Single substitutions in a minibinder against a Xanthomonadaceae PilZ protein

A tryptophan, the only aromatic residue of the binding site, sat in a target loop beside a long, leucine-rich helix. The target was a cyclic di-GMP receptor from Xanthomonadaceae with an atypical PilZ domain, and the binder was a three-helix protein of 69 residues. All structures and binding effects described here were computed, not measured.

Target sequence: MTPEQARHALFGEILTLEETRAARFLPGALLPAAVQDACAQGEALLRALAVIDDGAARSDEQDPQGEPALLRMEAKLDVLTLLVAELAAAQERGDPRQPLVWSARGVELVVSDPPAAGQQGLLRMRASDWLPTRLLLPAQVLAVQAESAGTRVWLAFVQLSPALQSALERHVFRIHRREVAQLRRER

Starting binder sequence: SIRARAERAVRDFLRRYRGSGDISRSELYQRAKRELDPIYEDVKGDRDRLQEFVDAYAEIVMEAIREQQ

The two are predicted to dock like this:
């Protein structure tokens, strides 16, 4: 697949984000247990973040005893507990912040160690601006292109559970909506 | 206090399981949840105490992240 074909496959006719985010591609075979774990954890994280983000669009300060405020507090507990589990599992340093172009179908980023086209692995990507919680997204290299600063890689997300796919699509939409709102305030 | 209980639970969990590469993240999450559930159960009926727990837990987790860096 050419870089142009990969770009169209990932970003054609779908909501696409251009941003800077902590991320790293971790090459390796996609073992069924690891994929299941990544999908389960990713869905849990994105569902909790959605509750937190949706509640932030409402005025919890005016109804701190309401069900939306309770749901937000419980979602925060879930996110914090997911992070505690990640701290116990993690032994590596944080991932570099870097430019990304991404959608619910995949990501384009620059890496220093070029993978081969078709290479499988996990994209590890920060899910939240305020907590260092991370998604692990099963992925496969569609195309590579050598550049002066490294190798540009197009990764398709593969083997996502339907629940994770839906949660990811909503997550991308929430990020876009937040960006549009931020640009209006800056004008 | 709620904060002291939360801090002990998080610190004990991390001490017990740090570097557990053979335990899945889903299983680690369930184990961490079991350590924190007694505190949640004690406070869930009182929104002020639940908020106190959420705030304290967040501070403890952010401190733990900073210490690992």
């Amino acid at each position: 697949m050419t870089p142009e074909q990969a770009r169209h496959a990932l970003f054609g006719e779908i909501l696409t984000l251009e941003e800077t985010r902590a991320a790293r591609f971790l090459p390796g075979a996609l073992l069924p247990a690891a994929v299941q774990d990544a999908c389960a954890q990713g869905e849990a994280l994105l569902r909790a973040l959605a509750v937190i983000d949706d509640g932030a669009a409402r005025s919890d300060e005016q109804d701190p005893q309401g069900e939306p405020a309770l749901l937000r507090m419980e979602a925060k507990l879930d996110v914090l507990t997911l992070l505690v589990a990640e701290l116990a599992a993690a032994q590596e340093r944080g991932d570099p912040r870097q430019p990304l172009v991404w959608s619910a179908r995949g990501v384009e980023l620059v890496v220093s160690d070029p993978p081969a086209a078709g290479q499988q692995g996990l994209l590890r990507m920060r899910a939240s601006d305020w907590l260092p919680t991370r998604l692990l997204l099963p992925a496969q290299v569609l195309a590579v292109q050598a550049e002066s600063a490294g190798t540009r890689v197009w990764l398709a997300f593969v083997q996502l559970s339907p629940a994770l796919q839906s949660a990811l699509e909503r997550h991308v939409f929430r990020i876009h909506r937040r960006e549009v709102a931020q640009l209006r305030r800056e004008r | 206090s709620i904060r002291a209980r939360a801090e002990r639970a998080v610190r004990d969990f991390l001490r017990r399981y740090r570097g557990s590469g053979d335990i899945s993240r889903s299983e680690l999450y369930q184990r961490a949840k079991r350590e924190l559930d007694p505190i949640y159960e004690d406070v869930k009926g009182d929104r002020d105490r639940l908020q106190e727990f959420v705030d304290a837990y967040a501070e403890i987790v952010m401190e733990a992240i900073r210490e690992q860096q």

Each mutant carried one substitution in the working design, the best binder up to that point, and was compared with it. S24A changed a serine in the loop before binder helix 2 that only grazed target D37. It was predicted to strengthen binding and was kept. Alanine hardly touched D37 either, but new hydrogen bonds joined the binder S20 backbone to the target A88 backbone, and the binder R25 backbone to target D37. Binder S26 lost its hydrogen bond to target Q41. The benefit probably came from better seating of the surrounding backbone.

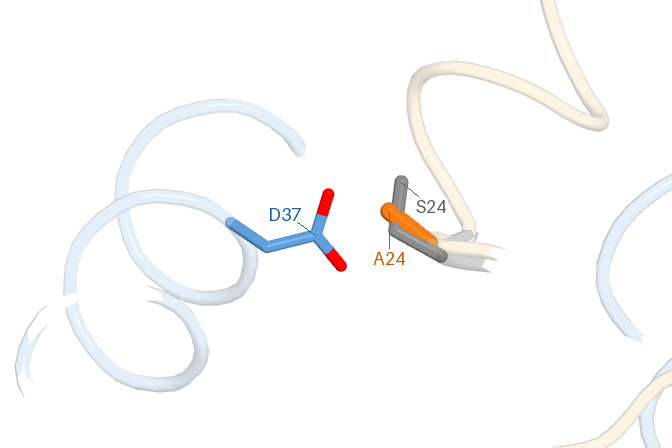
S24A beside target D37, with the old side chain in gray, the new one in orange and the target residue in blue. In every panel, a dashed line is a polar contact in that particular model; the text follows the consensus of the predictions, so the two can differ.

Y29F removed the hydroxyl from a helix 2 tyrosine that hydrogen-bonded to target D78 and rested on T81 and L82. Predicted affinity was lower. The ring kept its packing, but the bond to D78 disappeared, as did the contact of binder L28 with target A88 and some contacts of binder R47. The hydroxyl appeared to be a useful donor for the target carboxylate.

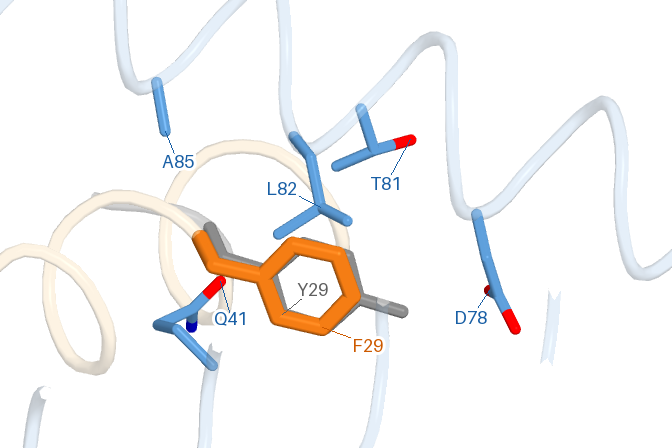
Y29F with target Q41, D78, T81, L82 and A85.

Q30E placed a negative charge at a helix 2 position that had no lasting contact with the target. The mutant underperformed in silico. Glutamate made no steady contact either, while binder Y40 lost its packing against target E74 and binder R47 lost a hydrogen bond to the target P64 backbone. Longer-range repulsion from acidic target residues was possible, but the contacts gave no direct explanation.

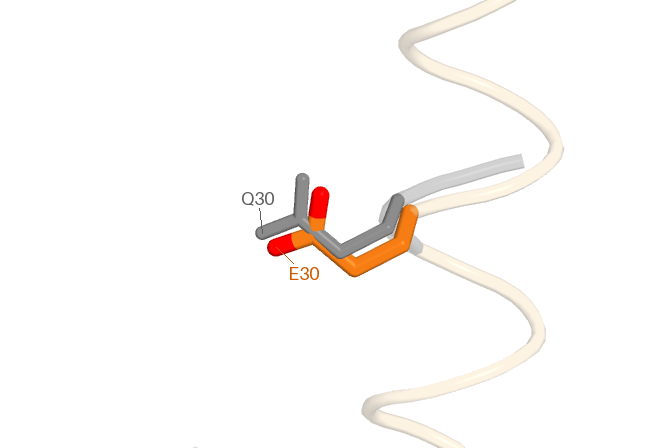
Q30E, with no target residue near enough to be drawn.

S26N enlarged a helix 2 serine that lay against target Q41 and hydrogen-bonded to target D37 through both backbone and side chain. It was disfavored by the calculation. Asparagine retained only the backbone bond, and binder L28 and R47 also lost contacts. The short hydroxyl side chain probably met D37 at a spacing that the longer amide could not match.

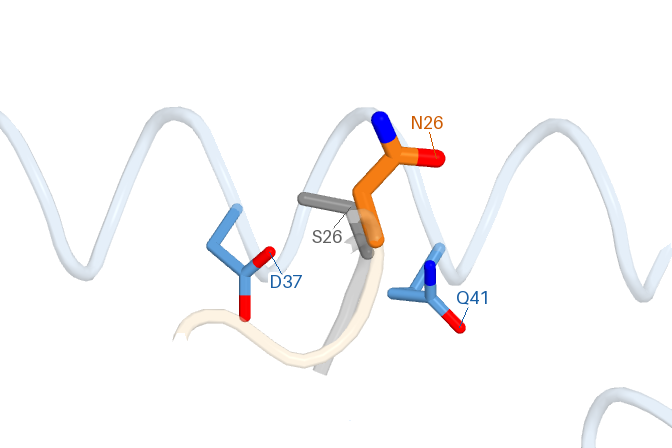
S26N with target D37 and Q41.

L14V shortened a helix 1 leucine that packed against target L87 and A88. It was predicted to weaken binding. Valine only skimmed target V84, L87 and A88. Although binder V10 gained packing on V84, binder S20 and L28 both lost their hold on A88. Leucine's extra reach seemed necessary to cover this end of the target helix.

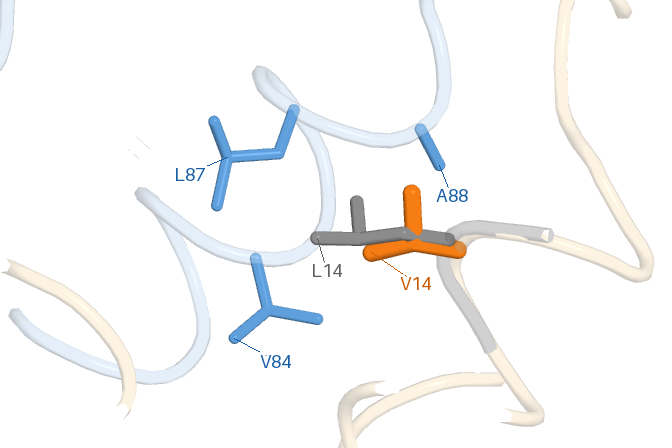
L14V with target V84, L87 and A88.

R3Y exchanged an arginine early in helix 1, without persistent target contacts, for tyrosine. The mutant was superior by the score, and the working design became R3Y+S24A. Tyrosine also stayed clear of the target, so the contacts did not explain the gain.

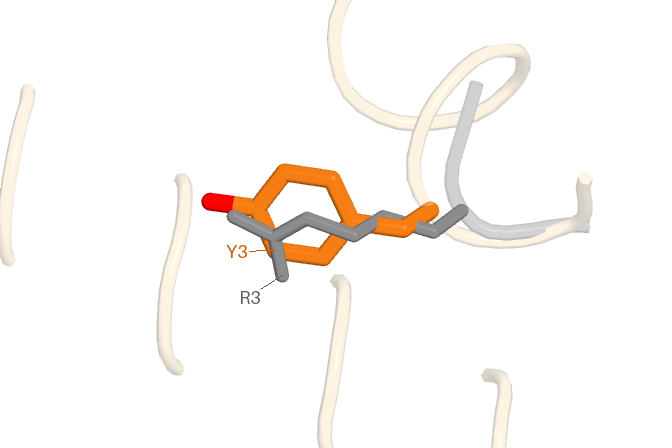
R3Y, with no target residue close enough to appear.

V61T introduced a hydroxyl at a helix 3 valine that touched target L80 and L83. Predicted affinity was higher, and the substitution was carried forward. Threonine kept L83 and traded L80 for target V84, forming no hydrogen bond to the target. Because the two side chains are similar in size and branching, a subtle adjustment of fit was a plausible cause.

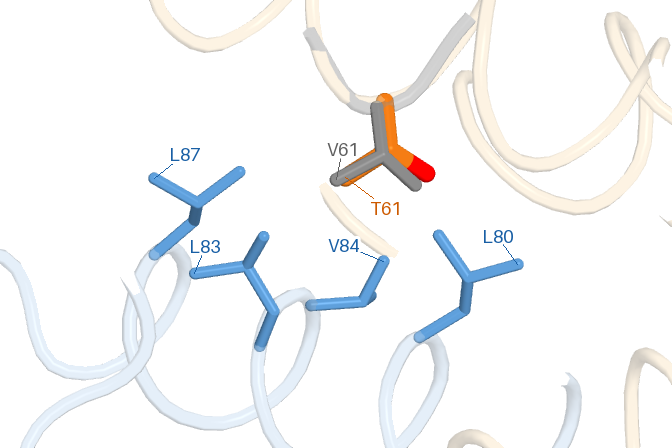
V61T with target L80, L83, V84 and L87.

Y17F, made in the R3Y+S24A+V61T working design, removed the hydroxyl from a helix 1 tyrosine that only brushed target A88. Predicted affinity was essentially unchanged. Phenylalanine made the same marginal contact, suggesting that this hydroxyl, unlike that of binder Y29, contributed little.

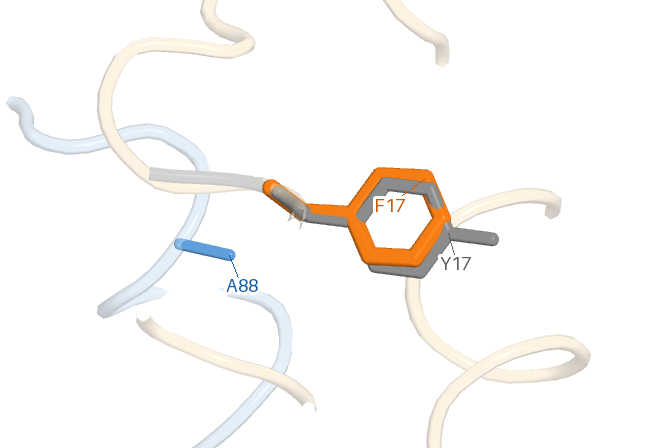
Y17F beside target A88.

V54A trimmed a helix 3 valine nestled among target M73, K76 and L77. It was predicted to weaken binding greatly. Alanine scarcely reached target L77 and L80, and binder Y57 also lost its packing on L77. Removing the branched side chain probably left a gap in a closely fitted nonpolar patch.

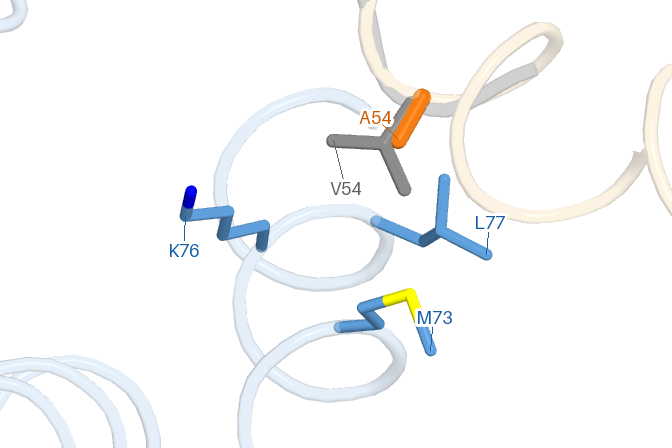
V54A with target M73, K76 and L77.

Y57E replaced a helix 3 tyrosine that lay across target L77, L80, T81 and V84 and hydrogen-bonded to the side chain and backbone of T81. The mutant was about equal by the score and was not adopted. Glutamate kept the L80 contact and the bond to the T81 side chain, while binder L36 gained packing on T81. These interactions may have offset the loss of the ring.

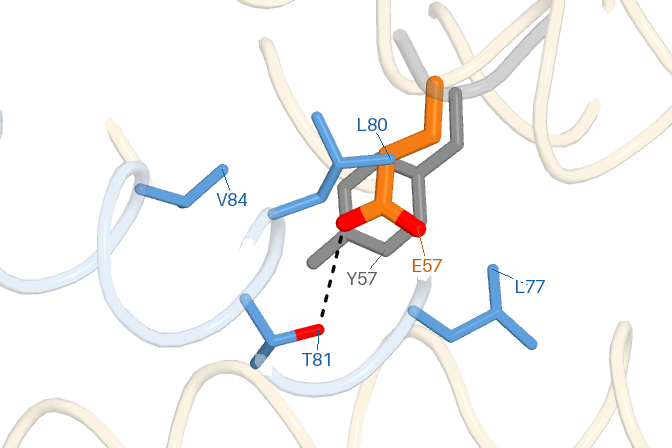
Y57E with target L77, L80, T81 and V84.

R25M removed the charge from a helix 2 arginine that packed against target Q41, E86 and A89 and bonded to D37 through its backbone. The calculation showed no clear preference, and arginine stayed. Methionine preserved the backbone bond and touched target Q41, A85 and E86. Binder Q68 gained a hydrogen bond to the target L87 backbone, while binder S20 lost its bond to target A88. A long side chain seemed to matter more here than a positive charge.

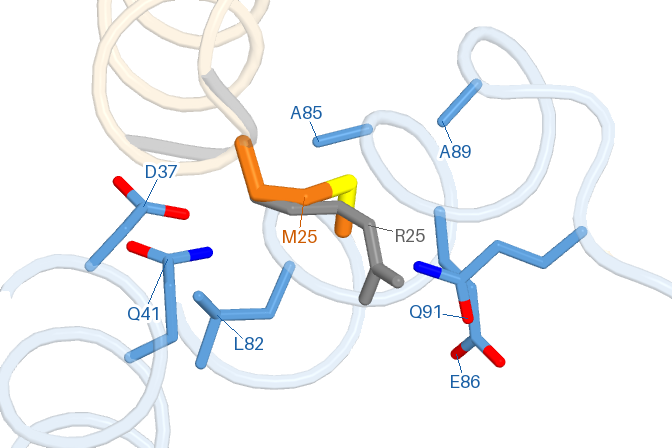
R25M with nearby target residues, including D37, Q41, A85, E86 and A89.

I65F put an aromatic ring in place of a helix 3 isoleucine that contacted target L83, L87 and P132. The mutant performed comparably in silico and was not kept. Phenylalanine held L87 and P132 but lost L83, while binder T61 reached target L80 and binder Q68 bonded to the target L87 backbone. The gains and losses apparently balanced.

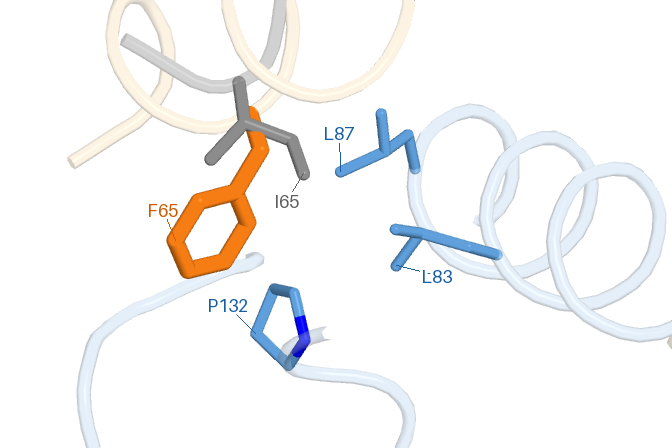
I65F with target L83, L87 and P132.

M62Y altered a helix 3 methionine that leaned on L131 and P132 in the target's tryptophan-bearing loop. It was strongly disfavored by the calculation. Yet tyrosine retained both contacts and added a hydrogen bond to the target W130 backbone, and binder T61 gained packing on target L80. The contacts did not account for the decline, although a rigid ring may have fitted less easily than flexible methionine.

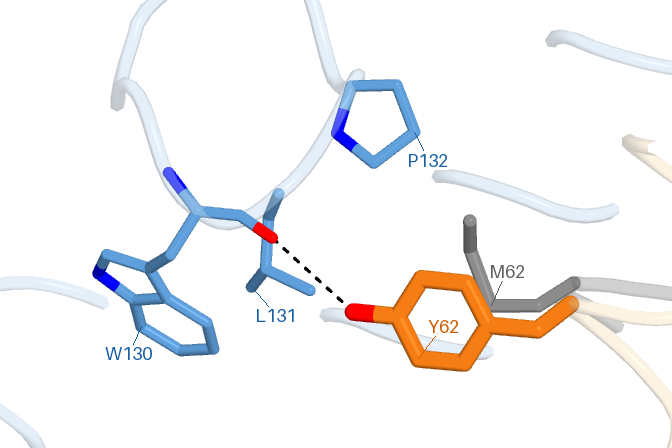
M62Y with target W130, L131 and P132.

T61W placed tryptophan at the threonine introduced earlier, which rested against target L83 and V84. Predicted affinity was far lower. Tryptophan kept those partners and reached target P132, but binder M62 lost target L131, binder L28 lost target A88, and binder Y29 lost its hydrogen bond to target D78. The bulky ring probably wedged the surfaces apart where valine and threonine had both fitted.

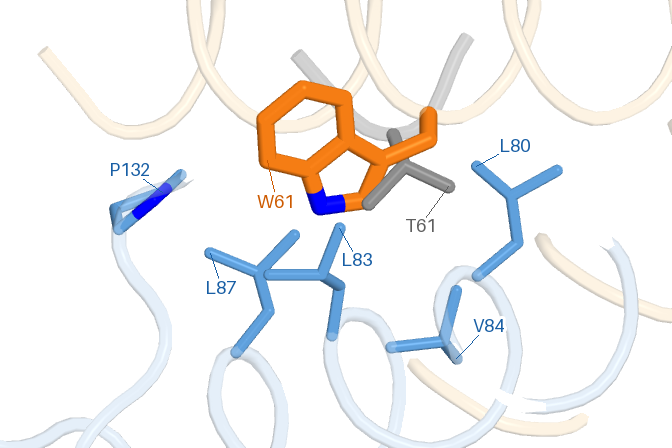
T61W with target L80, L83, V84, L87 and P132.

V10M lengthened a helix 1 valine that made only glancing contact with target V84. Predicted binding was about the same, and valine was retained. Methionine did pack against V84, but perhaps added little because binder F13, Y57 and T61 already covered that residue.

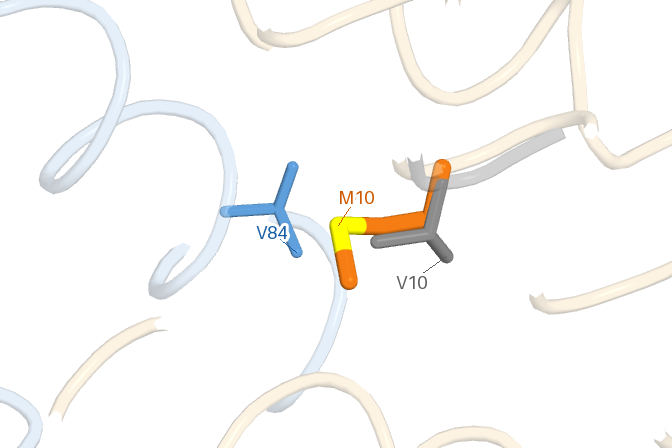
V10M beside target V84.

The best design overall was R3Y+S24A+V61T. It far outperformed the starting binder in silico, and its interface was predicted with confidence.

Final binder sequence: SIYARAERAVRDFLRRYRGSGDIARSELYQRAKRELDPIYEDVKGDRDRLQEFVDAYAEITMEAIREQQ

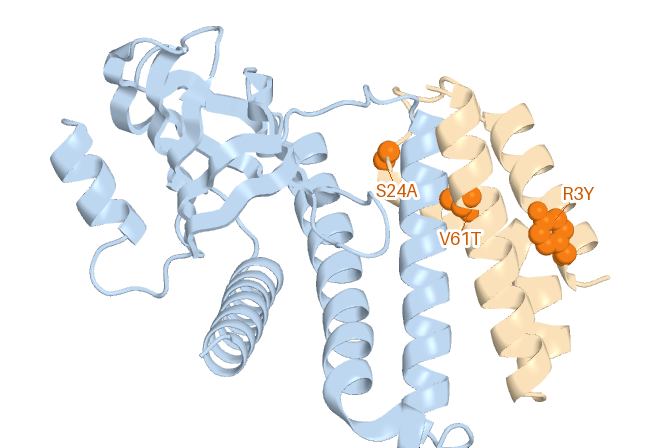
The final complex, with the target in pale blue, the binder in pale orange and the side chains changed by R3Y+S24A+V61T as orange spheres.

The predictions favored a binder that closely covered the nonpolar face of the target helix from M73 to A89. On the binder, this meant valine rather than alanine at position 54, the reach of leucine at 14, and a compact residue at 61, where threonine was the best of those tried. Methionine was preferred to tyrosine at 62, against the target loop. The favored polar anchors were the hydroxyls of binder S26 and Y29, paired with target D37 and D78, respectively. Alanine at binder position 24 came with added backbone hydrogen bonds nearby, whereas tyrosine at 3 was favored for no evident reason.

Binder positions 10, 17, 25, 57 and 65 each tolerated the one alternative tried, without predicted gain. The calculations argued against shortening binder residues 14 or 54, giving up the hydroxyl at 26 or 29, placing glutamate at 30, or introducing large aromatic rings at 61 or 62, even when those rings made new contacts.